The starting design is a nanobody against the C-terminal region of a possible TonB energy transducer from an unclassified Marinobacter.

Target sequence: MRHLSAYRDYPRRARRLGLQGTPVVMFEFDRAGQLLSYRLLEGSPHRILDDAALNMLKQASPFPPVPDDMTSETFRFQLPVAFQLR

Starting nanobody: QVQLAESGGGLVQPGGSLRLSCSASGGYFLIFYMGWYRQAPGKQRELVASIFGGGGGDTNYADSVKGRFTISRDNVEKRVYLEMNNLKPEDTAVYYCNAIGLFNRYWGQGTQVTVSS

In silico complex, binder last:
Amino acid sequence: MRHLSAYRDYPRRARRLGLQGTPVVMFEFDRAGQLLSYRLLEGSPHRILDDAALNMLKQASPFPPVPDDMTSETFRFQLPVAFQLR
Amino acid sequence: QVQLAESGGGLVQPGGSLRLSCSASGGYFLIFYMGWYRQAPGKQRELVASIFGGGGGDTNYADSVKGRFTISRDNVEKRVYLEMNNLKPEDTAVYYCNAIGLFNRYWGQGTQVTVSS
């Protein structure tokens, strides 16, 4: 069985340059986990981090399917994507 | 990545109460569904209760537990709770915590709940 990492990818150039920030993305997906729409709701100080957050959503799609016990047809979520160096 | 740890199971008499707790660690705040499933010997795992979104999110319950069980979630601690009241022998099972995030679905190891005289 193939293992997929549920891991936020910090861009190497951003890490090397010490860039930090927390872009906020908004996205919507269906019951099958298919990404229907996404956008940057609030940018960070650095476009490279904003792009990384949006790319994370695209690469994570399709998301795990929503269980049948949830009745909505679509699901919308706002997600702060923190890029912090520690 | 994400590890789930259940606690609160045990032996209780019919009519009694238990509170199960599940905490998520090791992962990040990409979890948007948490729930409780149970499996009795010889039966398939079945949904007990679930919550989508944060602490004010949508909840769902199996018909067999409505009015007796309450799910709740604490987003700050990444915990989900199951308050179980008026327990019956048919509630005897291993209870599993489930979480779904952006990348994966996760399961805990389970905690035994036994309702017996």

Numbering runs sequentially along each chain rather than following an antibody scheme. Every structure and outcome here is a model's prediction, untested by experiment.

In CDR1, binder Y28, L30 and F32 rest against target R8, L79 and the F29/F77 pair, respectively. Binder Y33, S50 and N60 hydrogen-bond to target D69, with framework L47 alongside. CDR2's F52 meets target M70 and F75, while CDR3 covers target F27, A60, F63, P64 and P67. Each trial mutates the best design so far, the incumbent.

## Trial 1: I100F

Binder I100, in CDR3, lies against target P64 and P67. What does I100F do there? The variant scores below the incumbent and has no reliable placement. The space by the prolines may suit a compact, branched side chain better than a ring.

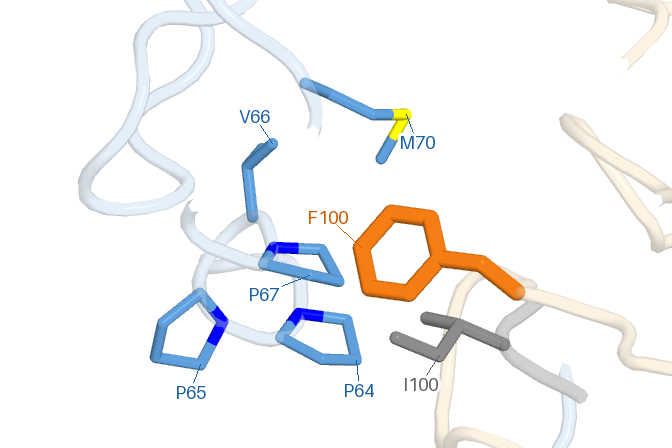
I100F near target P64, P67 and M70, with the old side chain gray, the new one orange and target residues blue. Here and below, any dashes link polar atoms that lie close in one sampled model; the text follows the consensus of the predictions, so the two can differ.

## Trial 2: S50Y

CDR2's S50 hydrogen-bonds to target D69. Can S50Y, which also offers a hydroxyl, serve instead? The modelled interface deteriorates, and the pose becomes uncertain. A rigid ring probably carries that hydroxyl to the wrong place.

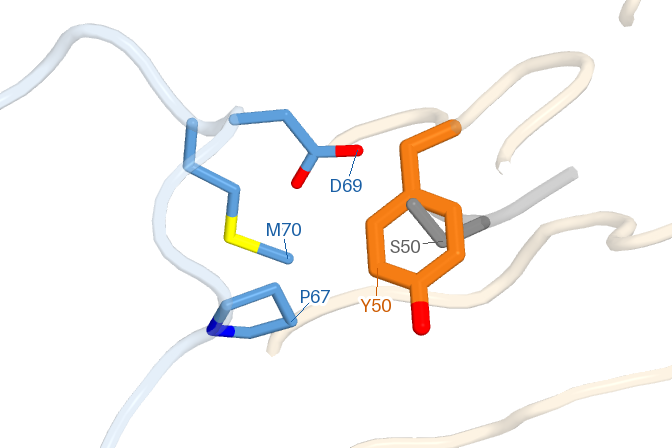
S50Y beside target P67, D69 and M70.

## Trial 3: S50K, N104L, Y106L

Binder S50 bonds to target D69, while in CDR3 N104 grazes target P64 and Y106 has no steady partner. How do S50K, N104L and Y106L fare together? They come out behind in the prediction, without a dependable pose. Lysine could pair with aspartate, but its effect cannot be separated from those of the leucines.

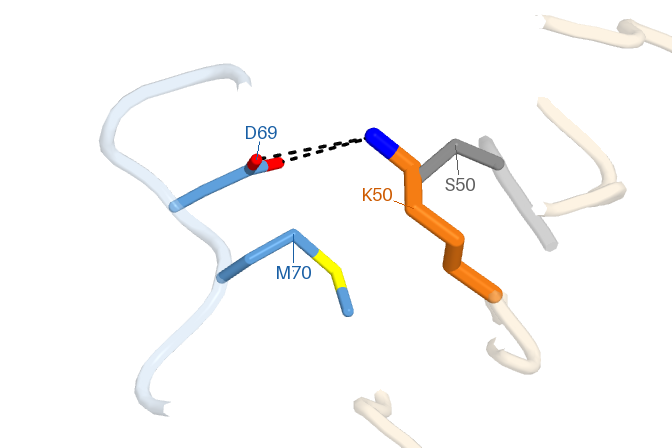
S50K beside target D69 and M70.

## Trial 4: F29R, Y33L, L102Y

Binder F29, in CDR1, has no steady contact; Y33 touches target P67, D69 and M70; and L102 meets target F27 and F63. What follows from F29R, Y33L and L102Y? The variant scores below the incumbent, its placement unresolved. Losing the ring at 33 or crowding 102 could each be responsible.

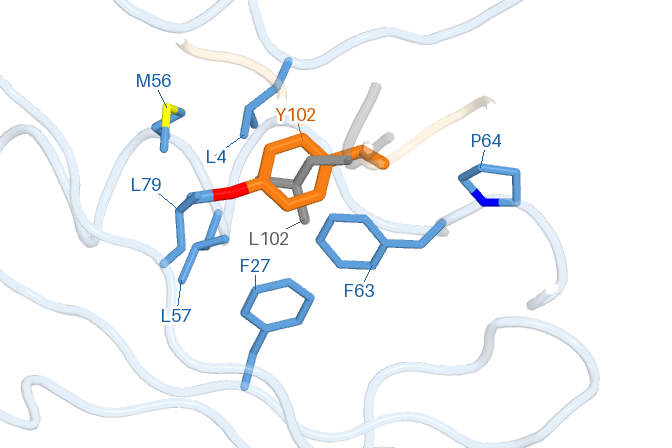
L102Y among target L4, F27, F63 and L79.

## Trial 5: Y33F

Binder Y33 lies against target P67, D69 and M70, hydrogen-bonding to the aspartate. What happens when Y33F removes its hydroxyl? The modelled interface improves, and this becomes the incumbent.

The pose shifts, and F33 gives up target D69 while adding target F29, V66 and F75. Binder F32 gains target F27 and F63, and S50 gains target P67, although binder Y28, F52 and L102 lose target R8, M70 and F27, respectively. Without its polar tip, the ring apparently settles further into a hydrophobic pocket.

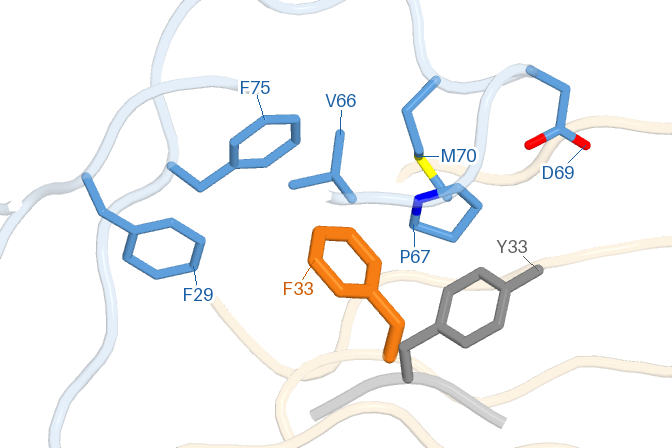
Y33F among target F29, V66, P67, D69, M70 and F75.

## Trial 6: F52E, F103I

Binder F52 now lies along target strand residues F75, R76 and F77, and F103 meets target Y7 and A60. Does this surface accept F52E with F103I? The pair scores far below the incumbent, with no trustworthy pose. A carboxylate among aromatic rings is a plausible cost, though isoleucine may contribute.

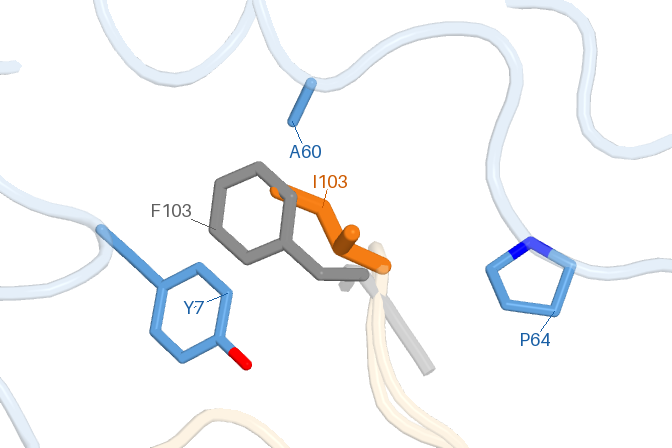
F103I, overlaid on the earlier pose, near target Y7, A60 and P64.

## Trial 7: R105Y

CDR3's R105 hydrogen-bonds to the backbone of target P65. What does R105Y bring? The modelled interface deteriorates sharply, and the nanobody has no settled position. Tyrosine may fit this edge poorly, though the contacts offer no firm explanation.

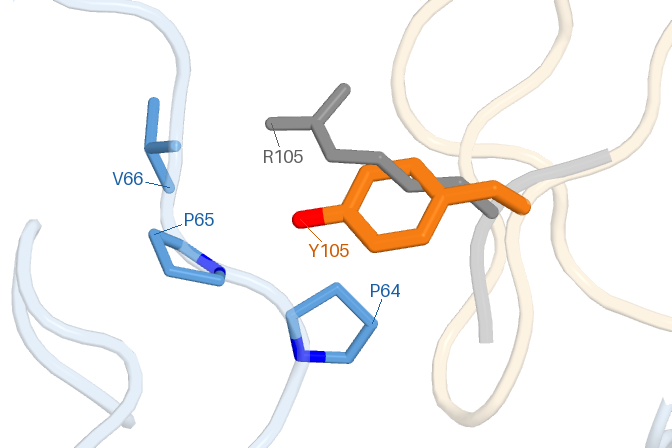
R105Y near target P64, P65 and V66.

## Trial 8: L30I, F52V, R105I

Binder L30 now lacks a steady contact, F52 covers target F75 to F77, and R105 bonds to target P65. Where do L30I, F52V and R105I lead? They come out far behind in the prediction, with placement in doubt. Valine may be too short to cover the strand, but no mutation is isolated.

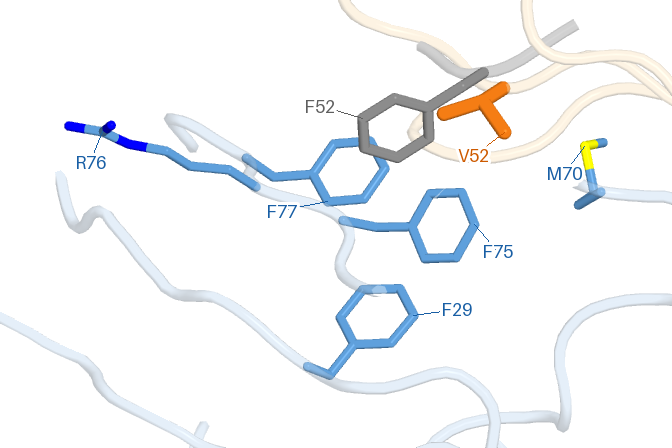
F52V beside target F29, F75, R76 and F77.

## Trial 9: F33M

Binder F33 sits among target F29, V66, P67, M70 and F75. Can F33M fill that pocket? It scores far below the incumbent and yields no reliable pose. Since methionine is also hydrophobic, the pocket seems to want the ring's flat, rigid shape.

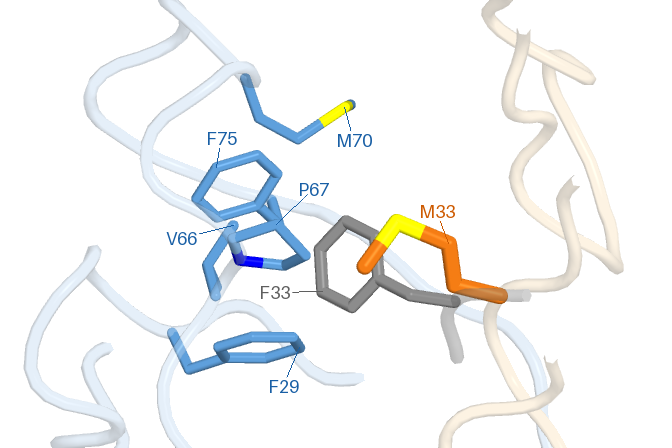
F33M among target F29, V66, P67, M70 and F75.

## Trial 10: I100L, G101N

Binder I100 rests on target P64 and P67, and G101 brushes target F63 and P64. What do I100L and G101N do to this loop? The modelled interface deteriorates greatly, leaving the pose uncertain. Altered branching could spoil the fit, or the loop may need glycine's flexibility.

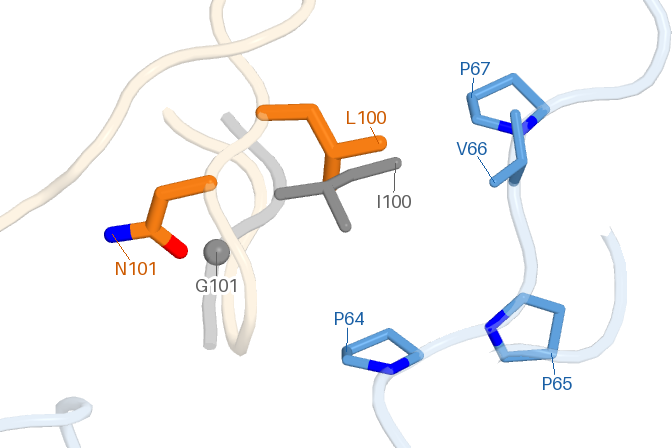
I100L and G101N beside target P64 to P67.

## Trial 11: S50R

Binder S50 now touches target P67 as well as bonding to D69. How does S50R compare? It comes out ahead in the prediction and is carried forward.

R50 forms a salt bridge with target D69 and lies against P67 and M70. As the pose shifts, binder L30 gains target F77, F52 gains target F29, and G55 makes a backbone hydrogen bond with target R76. Binder F33 loses target F29, and F103 loses target A60. Arginine probably combines reach, charge and packing in a way that tyrosine, and perhaps lysine, cannot.

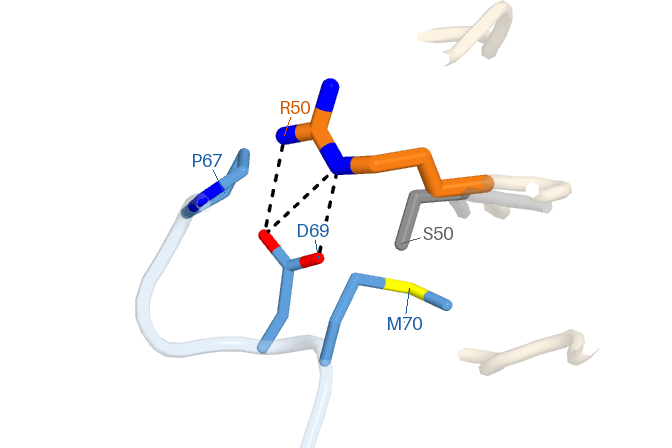
S50R beside target P67, D69 and M70.

## Trial 12: F29M

Binder F29 only skims target L4. Does F29M matter? The variant scores about level with the incumbent, which stays. M29 finds no steady partner, though binder F103 regains target A60. This position seems to contribute little in this pose.

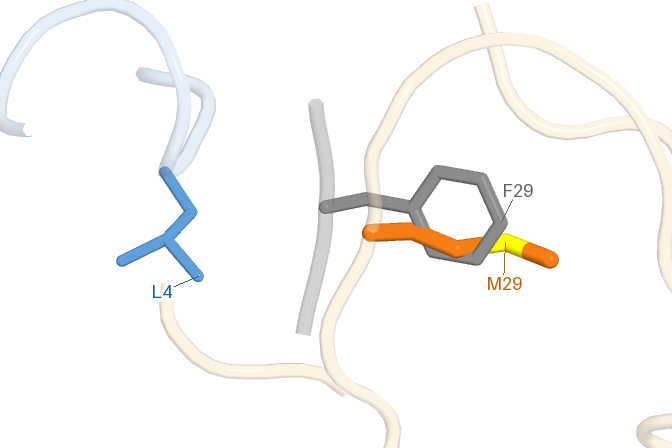
F29M near target L4.

## Trial 13: F52Y

Binder F52 contacts target F29, F75, R76 and F77. What comes of adding a hydroxyl through F52Y? The modelled interface deteriorates. Y52 keeps target F75 and F77 and hydrogen-bonds to the R76 backbone, but loses target F29. The bonds from binder G55 to target R76 and binder D58 to target S72 also disappear, so the new bond may cost more than it brings.

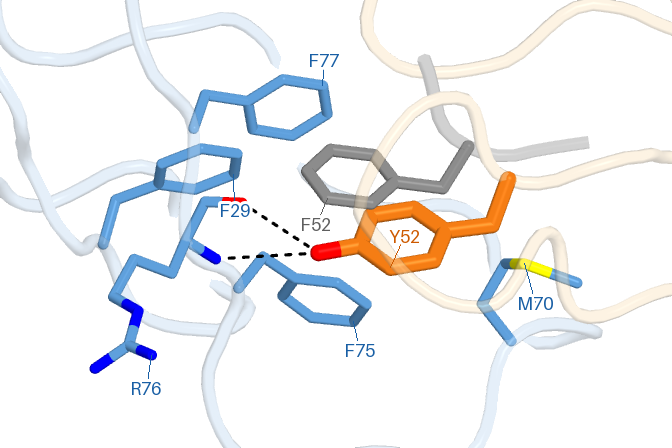
F52Y beside target F29, F75, R76 and F77.

## Trial 14: F29W, R50D

Binder F29 skims target L4, while R50 touches target P67 and M70 and pairs with D69. What results from F29W with R50D? The variant comes out far behind in the prediction, with no dependable placement. Repulsion from target D69 is the likely cause, although tryptophan is not tested separately.

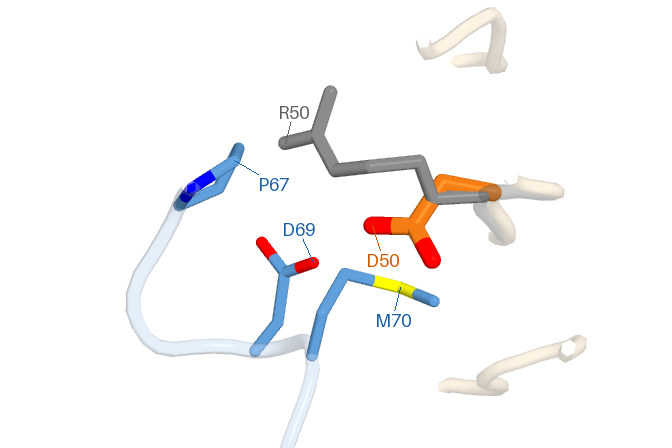
R50D, overlaid on the earlier pose, beside target P67, D69 and M70.

## Trial 15: G27F, F103L

CDR1's G27 has no steady contact, and binder F103 meets target H3 and Y7. How do G27F and F103L fare? They score above the incumbent and replace it.

Binder F27 reaches target L4, while L103 touches target R2, H3, L4 and Y7. Binder L30 loses target F77, and G55 loses its bond to target R76. Fuller coverage of the target's N-terminus may explain the gain, which belongs to the pair.

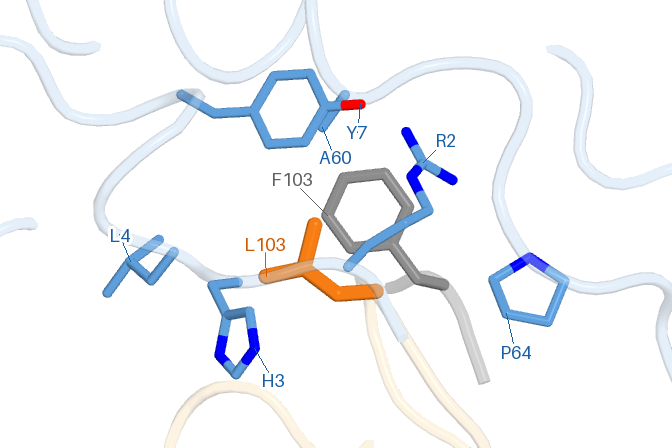
F103L among target R2, H3, L4 and Y7.

## Trial 16: L30S

Binder L30 now rests against target L4 and L79. What happens when L30S makes it small and polar? The modelled interface improves, giving a new incumbent. S30 only brushes those leucines, so the contacts do not explain the gain; perhaps serine eases crowding in CDR1.

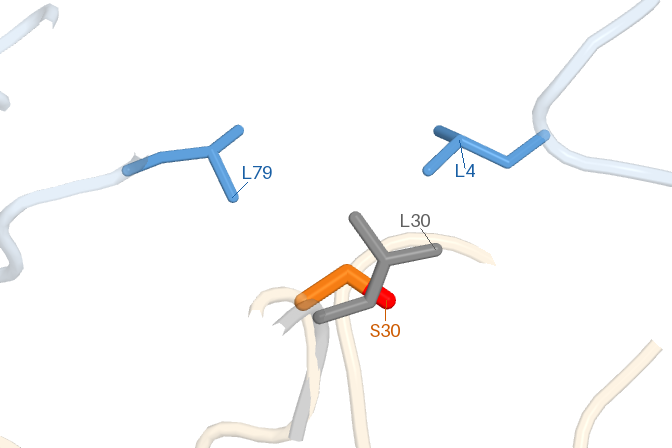
L30S near target L4 and L79.

## Trial 17: R105Q

Binder R105 now just grazes target P64 and P65. Does R105Q make a difference? It scores far below the incumbent, and the pose is no longer reliable. Such light contacts do not account for so large a drop.

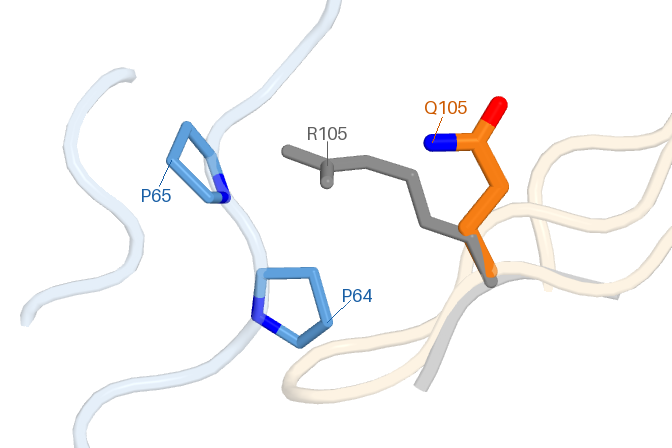
R105Q, overlaid on the earlier pose, near target P64 and P65.

## Trial 18: F27G, F29M, R105Q

Binder F27 touches target L4, binder F29 meets target P80, and R105 grazes target P64 and P65. What do F27G, F29M and R105Q do together? They come out ahead in the prediction and are kept.

G27 and Q105 have no steady partners, M29 retains target P80, and binder Q1 gains target M1. Earlier, F29M alone was neutral and R105Q alone was costly, so their effects appear to depend on context. The contacts do not show why.

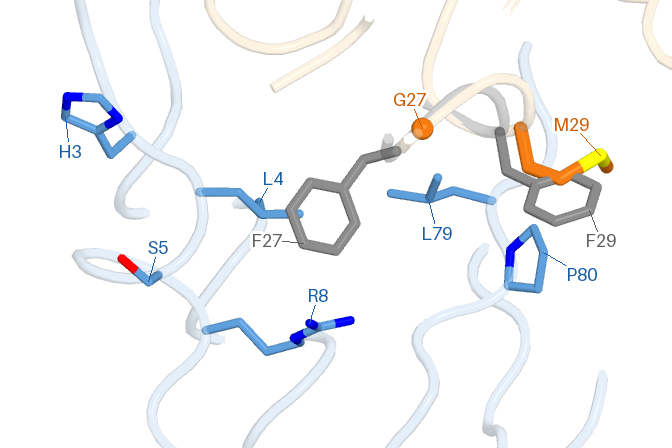
F29M and F27G near target L4, R8, L79 and P80.

## What the target wants

The best design, from trial 18, carries F29M, L30S, Y33F, S50R, F103L and R105Q. It scores far above the start, with a confidently predicted interface.

Final nanobody: QVQLAESGGGLVQPGGSLRLSCSASGGYMSIFFMGWYRQAPGKQRELVARIFGGGGGDTNYADSVKGRFTISRDNVEKRVYLEMNNLKPEDTAVYYCNAIGLLNQYWGQGTQVTVSS

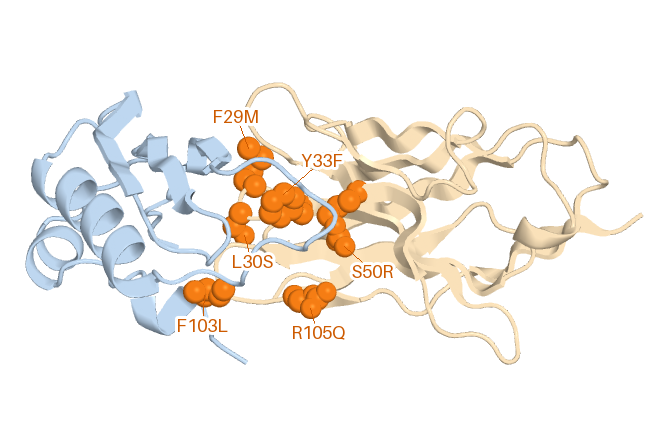
The final complex, with the target pale blue, the binder pale orange and side chains that differ from the start as orange spheres.

The predictions favor phenylalanines across the target's hydrophobic face: binder F32 against target F27, F29, F63 and F77, binder F33 against target V66, P67, M70 and F75, and binder F52 along target F75 to F77. They favor arginine at binder 50 opposite target D69, accompanied by binder L47 and N60, with binder D58 bonding to target S72.

In CDR3, the preferred model keeps I100 on target P64 and P67, L102 on target A60 and F63, and L103 against the target's N-terminus, where N104 bonds to the R2 backbone. Binder 30 does better with serine than leucine, while 27, 29 and 105 are best judged in combination.

The predictions disfavor tyrosine at binder 33, 50 or 52, methionine at 33, phenylalanine at 100 and, probably, a negative charge facing target D69.